Tuning a nanobody against a DUF1659 protein

The target is a DUF1659 domain-containing protein from the Bacillaceae, and the sequence used here may represent just one domain of it.

Target sequence: MENVQKINSQLQLLFVTGIDEHGEEVISRRSYNNVKPEAEDDAVIAVAQVLSQLRQDPLYEALRNDQSLLLDNE

The binding site is built largely from strands. One side presents the target's Val16, Ile19 and Glu25. The other runs from a loop at Pro58 and Leu59 into a strand carrying Tyr60, Glu61, Ala62 and Leu63. Together they offer hydrophobic side chains, negative charges and backbone groups available for hydrogen bonding.

The binder is a nanobody of 122 residues, numbered sequentially along the chain and not by an antibody scheme.

Starting nanobody: QVQLQESGGGLVQAGGSLRLSCAASGNIFSGNLVGWYRQAPGKERELVAGITRFDGPFYADSVKGRFTISRDNAKNTVYLQMNSLKPEDTAVYYCAVTVGRGRFSVSEADYWGQGTQVTVSS

Predicted complex (target, then binder):
Amino acid sequence: MENVQKINSQLQLLFVTGIDEHGEEVISRRSYNNVKPEAEDDAVIAVAQVLSQLRQDPLYEALRNDQSLLLDNE
Amino acid sequence: QVQLQESGGGLVQAGGSLRLSCAASGNIFSGNLVGWYRQAPGKERELVAGITRFDGPFYADSVKGRFTISRDNAKNTVYLQMNSLKPEDTAVYYCAVTVGRGRFSVSEADYWGQGTQVTVSS
């Protein structure tokens, strides 16, 4: 019985679309909100790589944001 | 301590080509952000080409189609092939690595080379 339960997981893919007039990279973000909370990181990474191959802009970064419920077990 | 060393700069006439190399003293390129930056006299250092940790290259509009960045992780070396050079490409060129989570920015780069001068005459 755990005092912490993962209840939400989001995958964010960040792509580089160019370099601006100040010489800094331009980032575009795509978010996927309904990742199964219990999905293993390796599986999520594999999906991210496949999704990134469908785009012309290079993948810059892949992030996973998790939300957990803190429980007071009695 | 990781050290980066650029080479391949020099004097070339407009329309010519140069290939820059950035050799690392350790395995620093794999999984990290690597960029080529340049600084002309009196100007800010600017990113001209980068390669993401997923080996995705990208370029500034001013060099797109003329410059090609590549990475050879087995040799701990990153390259910048510069074709169709113009006088406005004259600058000191630096390679830099951002380790871990970060951006291709001068302030966030963790390791810098000493720079190599590229001079393009008209």

At the outset, the nanobody's CDR1 touches target Tyr60, while CDR2 spans the site from Val16 to Glu61. CDR3 forms salt bridges with both Glu25 and Glu61, and framework residues Leu47 and Ala60 rest against target Ile19.

All structures and binding effects described here are computed predictions, and none is a measurement. Each candidate carries one mutation and is compared with the incumbent, the best design up to that point.

1. With tryptophan in place of Gly102 in CDR3, the candidate ranks about level with the starting design. The glycine's backbone hydrogen bonds to target Tyr60, whereas the tryptophan finds no consistent partner. The nanobody's Arg101 also loses its salt bridge to Glu61, and its Arg103 loses some of its hold on Glu25. New contacts elsewhere, including nanobody Phe104 against target Leu14, may compensate. The glycine stays.

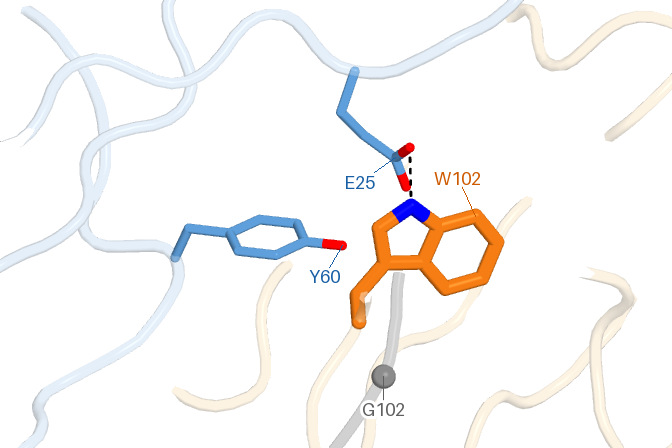
Tryptophan in place of Gly102 near target Glu25 and Tyr60, with the old side chain in gray, the new one in orange and target residues in blue, as in all the close-ups. Throughout, dashed lines are the polar contacts of just the one model drawn; the discussion ignores those that don't recur across predictions.

2. Histidine in place of Phe54 in CDR2 leaves the ranking essentially unchanged. The phenylalanine lies against target Leu59, Tyr60 and Glu61, while the smaller, more polar ring keeps only Leu59. Those lost contacts cost surprisingly little, but nothing is gained, so the incumbent stands.

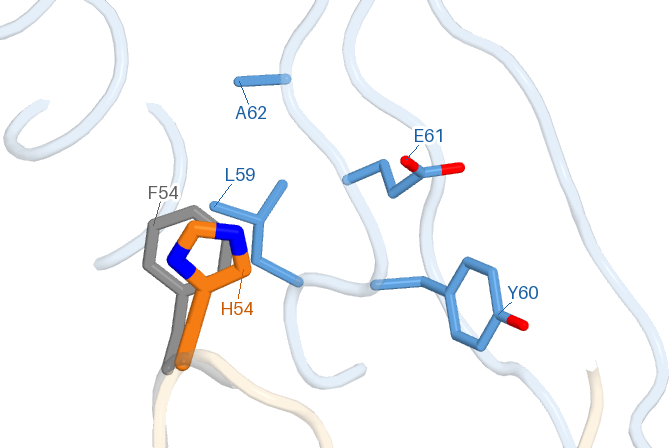
Histidine in place of Phe54, with target Leu59, Tyr60, Glu61 and Ala62.

3. Proline in place of Arg53 in CDR2 ranks worse. The arginine only grazes target Tyr60, yet with proline the nanobody can no longer be placed reliably on the target. Proline restricts the backbone and removes its amide hydrogen, so it may distort a loop whose neighboring residues make close contacts. The mutation is dropped.

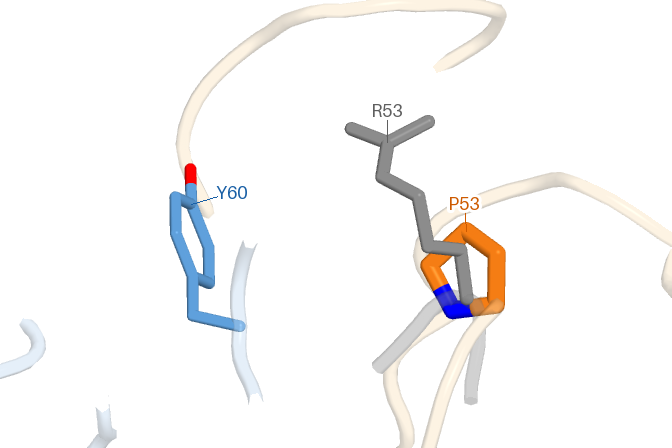
Proline in place of Arg53, beside target Tyr60.

4. Glutamate in place of Phe58 in CDR2 is predicted to diminish binding. The phenylalanine covers target Val16, Ile19 and Glu25, and the mutant yields no dependable model of the complex. A likely reason is that glutamate strips the cover from a hydrophobic patch while bringing a negative charge close to Glu25. Phe58 remains.

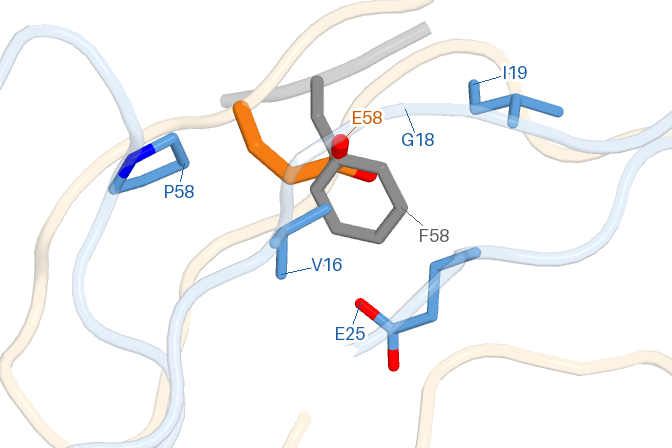
Glutamate in place of Phe58, with target Val16, Ile19, Glu25 and neighboring residues.

5. A candidate with isoleucine in place of Pro57 in CDR2 ranks much the same as the incumbent. Both side chains merely brush target Pro58, so the added hydrophobic surface has little to meet. Nearby, the nanobody's Phe54 trades contact with target Tyr60 for Ala62. The mutation is not kept.

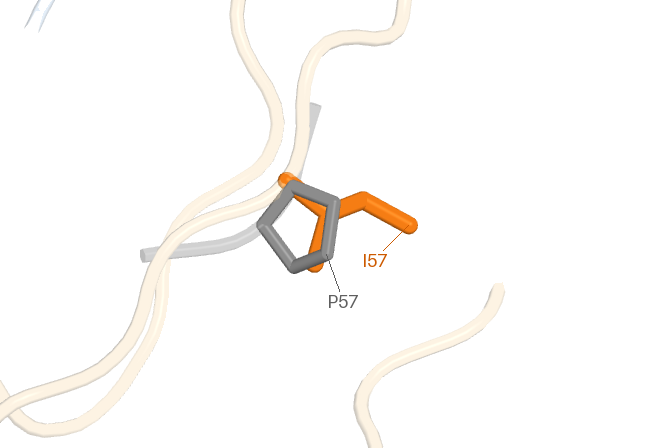
Isoleucine in place of Pro57, with no target residue near enough to be drawn.

6. Histidine in place of Arg101 in CDR3 makes no real difference to the ranking. The arginine touches target Glu61 and Leu63 and forms a salt bridge with the glutamate, while histidine offers just a hydrogen bond to it. The nanobody's Arg103 meanwhile gains a salt bridge to target Glu24 and loses its bond to the Glu25 backbone. These exchanges may balance out, and Arg101 stays.

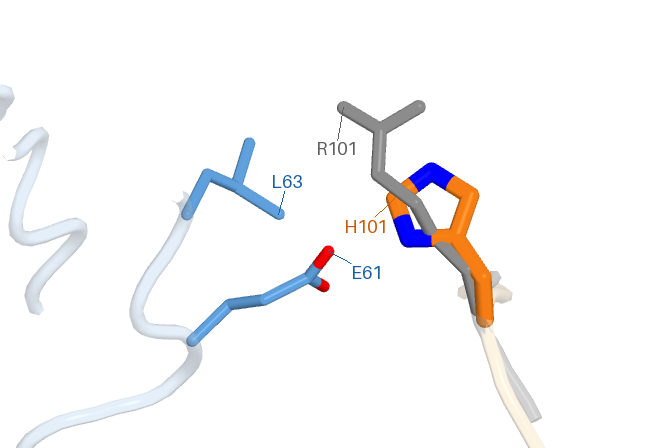
Histidine in place of Arg101, with target Glu61 and Leu63.

7. With leucine in place of Thr52 in CDR2, the candidate ranks lower. Threonine nestles against target Leu59 and Tyr60 and hydrogen bonds to the Leu59 backbone. Leucine is larger and has no hydroxyl to make that bond, which may explain why the prediction settles on no convincing binding position. The incumbent holds.

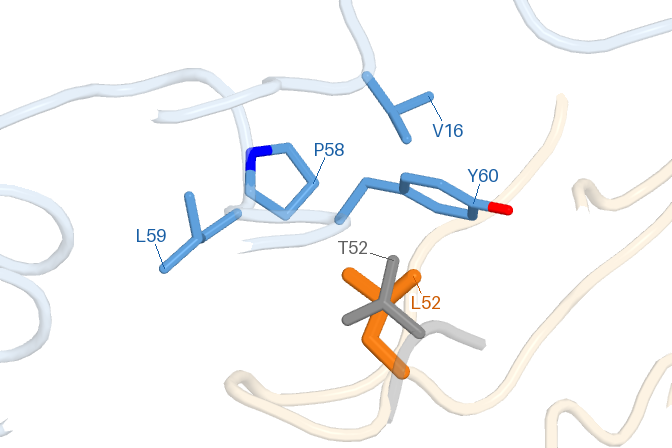
Leucine in place of Thr52, with target Val16, Pro58, Leu59 and Tyr60.

8. Isoleucine in place of Thr52 also ranks worse, and the modelled complex is again uncertain. Isoleucine branches at the same carbon as threonine, so branching alone seems insufficient. The missing bond to the target's Leu59 backbone, the extra bulk or both could be responsible. Threonine is retained.

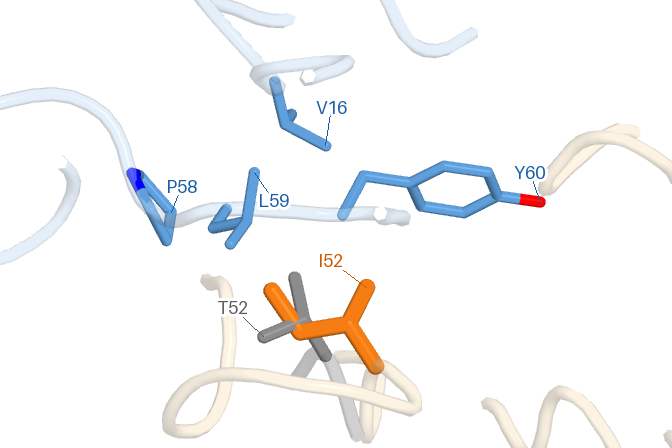
Isoleucine in place of Thr52, with target Val16, Pro58, Leu59 and Tyr60.

9. Leucine in place of Phe104 in CDR3 is predicted to boost binding. The backbone hydrogen bond to target Glu25 survives, but the ring's contacts with Glu25 and Tyr60 disappear. The nanobody's Arg103 also gives up its salt bridge and hydrogen bond to Glu25. Since the changes are all losses, the contacts do not explain the improvement. This candidate becomes the incumbent.

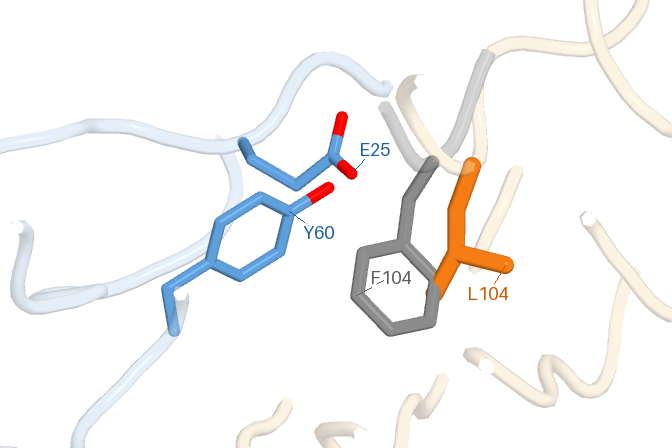
Leucine in place of Phe104, with target Glu25 and Tyr60.

10. Methionine in place of Leu33 in CDR1 ranks on a par with the new incumbent. Either hydrophobic side chain leans on target Tyr60. The nanobody's Arg103 recovers its salt bridge and hydrogen bond to Glu25 with no benefit to the ranking, which suggests that this pairing adds little. The methionine is not adopted.

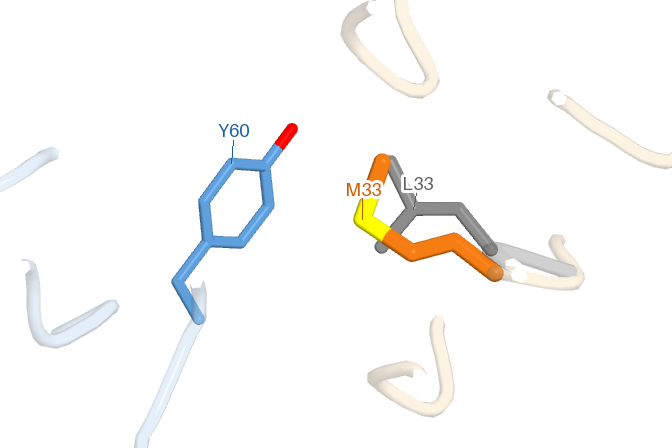
Methionine in place of Leu33, beside target Tyr60.

11. Lysine in place of Thr52 ranks far lower. Where threonine fits against target Leu59 and Tyr60 and bonds to the backbone, the lysine mutant has no trustworthy bound arrangement. Lysine can donate hydrogen bonds, but its long, charged side chain is probably ill suited to such close quarters. Together with leucine and isoleucine, it points to a need for something small with a hydroxyl. Thr52 stays.

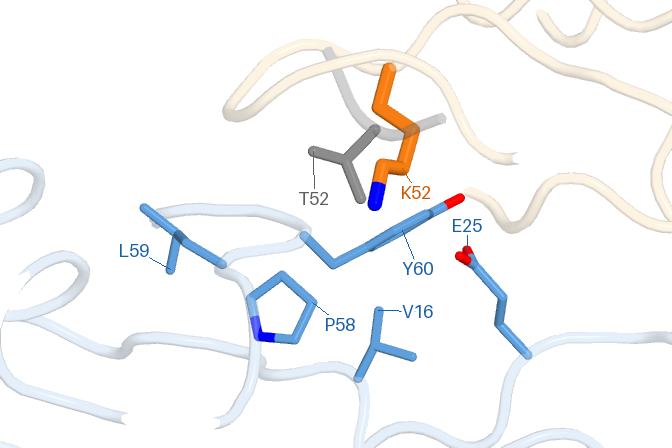
Lysine in place of Thr52, with target Val16, Glu25, Pro58, Leu59 and Tyr60.

12. The candidate with tyrosine in place of Phe54 ranks higher. Tyrosine preserves the ring's contacts with target Leu59, Tyr60 and Glu61, reaches Ile45 in a helix, and adds a hydrogen bond to the Ala62 backbone. The nanobody's Arg101 slips off target Leu63. The hydroxyl is the only chemical difference, and it probably helps by anchoring a ring that already fits. Tyr54 joins Leu104 in the incumbent.

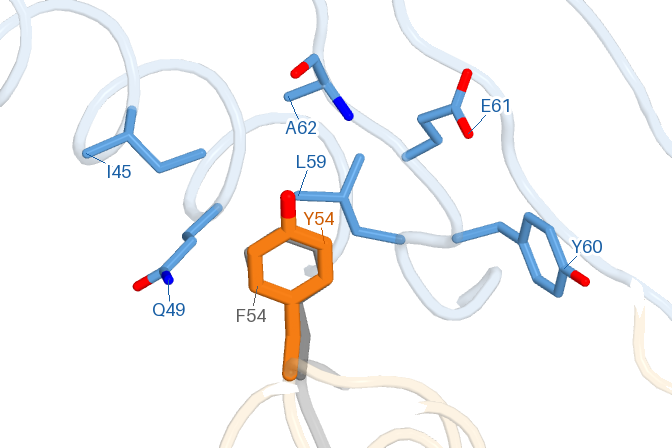
Tyrosine in place of Phe54, with target Ile45, Leu59, Tyr60, Glu61, Ala62 and nearby Gln49.

13. Methionine in place of Tyr54 is predicted to diminish binding sharply. The flexible side chain touches target Gln49 and Leu59, but abandons Ile45, Tyr60, Glu61 and the hydrogen bond to Ala62. A new salt bridge between nanobody Arg53 and target Glu61 does not appear to make up for the missing ring and hydroxyl. The tyrosine is kept.

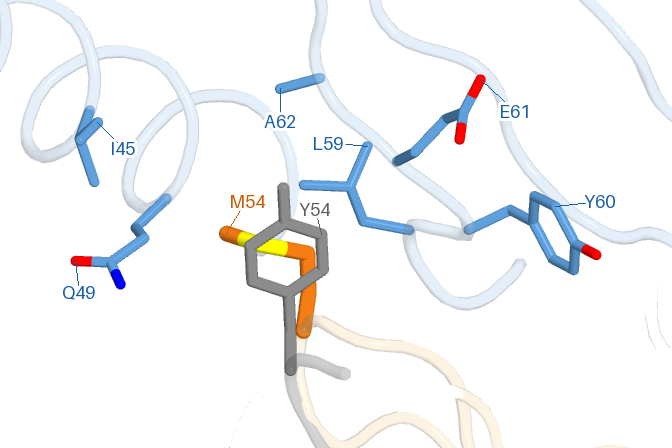
Methionine in place of Tyr54, with target Ile45, Gln49 and Leu59 through Ala62.

14. Phenylalanine in place of Gly102 ranks worse. It keeps the backbone bond to target Tyr60 and adds contacts with Leu14, Tyr60 and Glu61, but its surroundings rearrange. The nanobody's Arg101 cedes its Glu61 salt bridge to Arg53, and Arg103 leaves target Glu25 and gains a backbone bond to Tyr60. Tryptophan disturbed the same CDR3 arginines in an earlier background without a net penalty, so bulk here seems to reshuffle contacts to no advantage. Glycine remains.

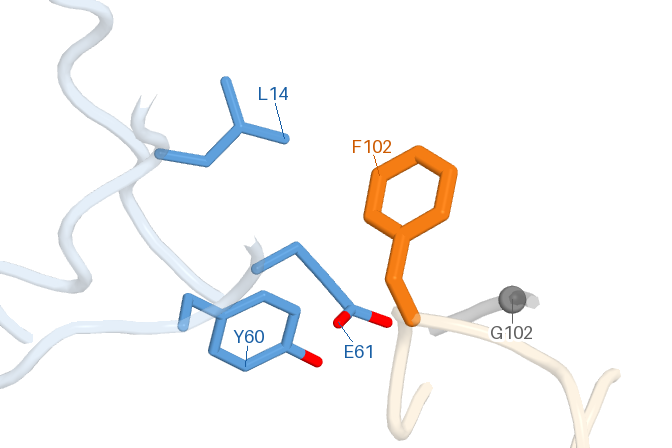
Phenylalanine in place of Gly102, with target Leu14, Tyr60 and Glu61.

15. With proline in place of Leu33, the candidate ranks better. Proline touches target Tyr60, as leucine does, while the nanobody's Arg101 shifts its close contact from target Glu61 to Leu63 and retains the salt bridge. Such modest changes do not clearly account for the gain, though proline may steady CDR1 in a suitable shape. The incumbent now carries Pro33, Tyr54 and Leu104.

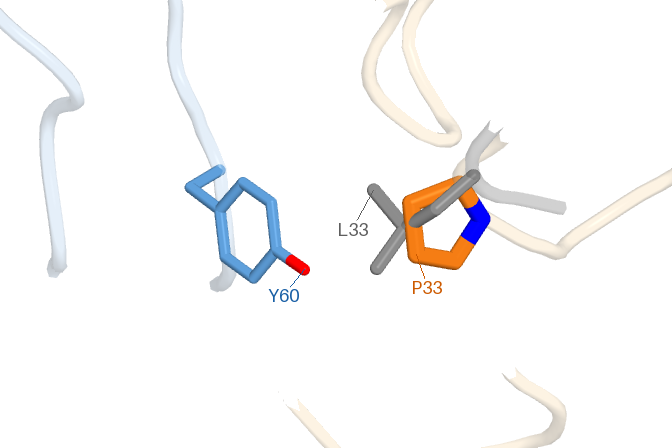
Proline in place of Leu33, beside target Tyr60.

16. Lysine in place of Pro57 ranks neither higher nor lower. Like proline and isoleucine, it only skims target Pro58, and the one addition is a contact between nanobody Leu104 and target Tyr60. Position 57 seems tolerant because it lies at the fringe of the interface. The incumbent is unchanged.

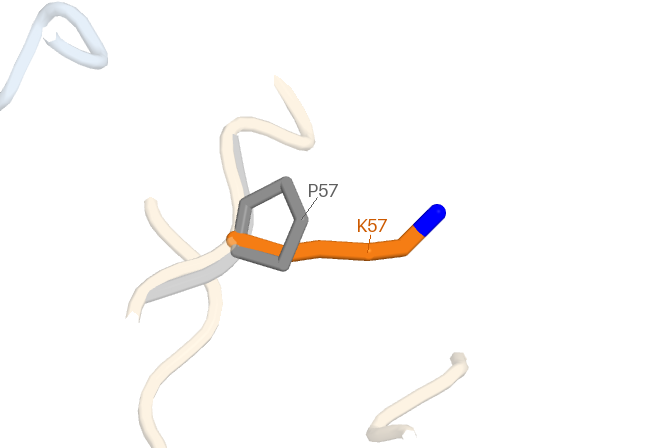
Lysine in place of Pro57, with no target residue within drawing range.

17. Leucine in place of Tyr54 ranks much worse. Of the tyrosine's partners on the target, only Leu59 remains, and the bond to the Ala62 backbone is gone. Histidine also touched only Leu59 yet matched phenylalanine, so lost contacts are probably not the whole story. Leucine and methionine both lack a flat aromatic ring, which may be what this spot favors. The mutation is discarded.

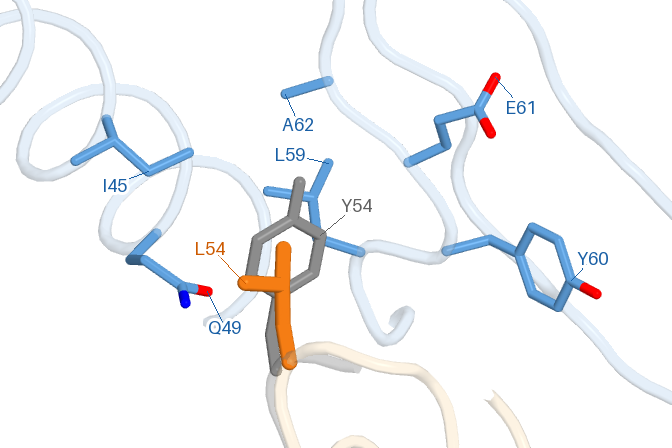
Leucine in place of Tyr54, with target Ile45, Gln49 and Leu59 through Ala62.

18. Tryptophan in place of Tyr54 ranks lower, though the drop is smaller than with leucine or methionine. The larger ring meets target Gln49, Leu59 and Ala62, but loses Ile45, Tyr60, Glu61 and the backbone hydrogen bond. A close approach of like charges, nanobody Arg103 and target Arg29, also disappears without rescuing the candidate. Aromatic character seems to help, but tyrosine's shape and hydroxyl appear to fit better, and it stays.

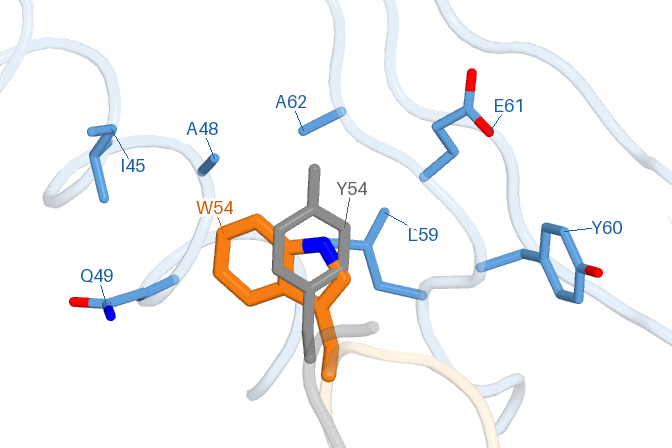
Tryptophan in place of Tyr54, with target Ile45, Ala48, Gln49 and Leu59 through Ala62.

19. Phenylalanine in place of Tyr59 in CDR2 leaves the ranking about where it is. Either ring makes only glancing contact with target Gly18 and Ile19, so this hydroxyl seems to contribute little. Nanobody Arg103 again moves clear of target Arg29 with no evident reward, and the incumbent is retained.

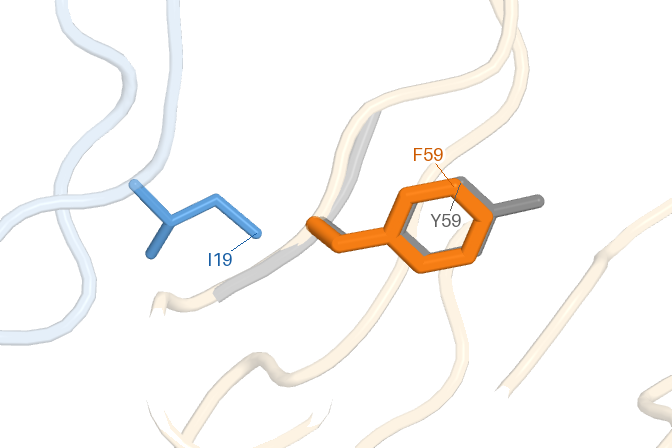
Phenylalanine in place of Tyr59, near target Ile19.

The best design overall is candidate 15, with proline in place of Leu33, tyrosine in place of Phe54 and leucine in place of Phe104. It ranks far higher than the starting nanobody, and its interface is predicted with confidence.

Final nanobody: QVQLQESGGGLVQAGGSLRLSCAASGNIFSGNPVGWYRQAPGKERELVAGITRYDGPFYADSVKGRFTISRDNAKNTVYLQMNSLKPEDTAVYYCAVTVGRGRLSVSEADYWGQGTQVTVSS

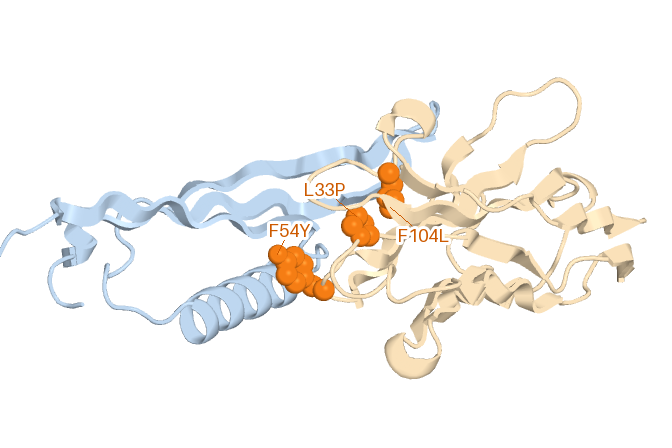
The whole final complex, with the target in pale blue, the nanobody in pale orange and the side chains that differ from the start as orange spheres.

For this target, the predictions favor a binder that combines close hydrophobic contact with hydrogen bonds to the target's backbone. CDR2 carries much of the interface. Position 52 favors the small, hydroxyl-bearing threonine, bonded to target Leu59. Position 54 does best with tyrosine, whose ring lies along Leu59, Tyr60 and Glu61 and whose hydroxyl reaches Ala62. Phenylalanine at 58 covers the target's Val16 and Ile19, with framework Leu47 and Ala60 also meeting Ile19.

Around that core, the predictions prefer proline at nanobody position 33, against target Tyr60, and leucine over phenylalanine at 104, although the reasons are unclear. Gly102 and Leu104 bond through their backbones to target Tyr60 and Glu25, respectively. Arg101 pairs with target Glu61, but histidine is tolerated there, and extra salt bridges bring no reliable gain. The peripheral positions 57 and 59 accept the substitutions tried without improving.

The predictions argue against larger side chains at nanobody position 52, proline at 53, a negative charge at 58 and a bulky ring at 102, which is neutral at best. At 54 they disfavor tryptophan and, more strongly, the non-aromatic leucine and methionine.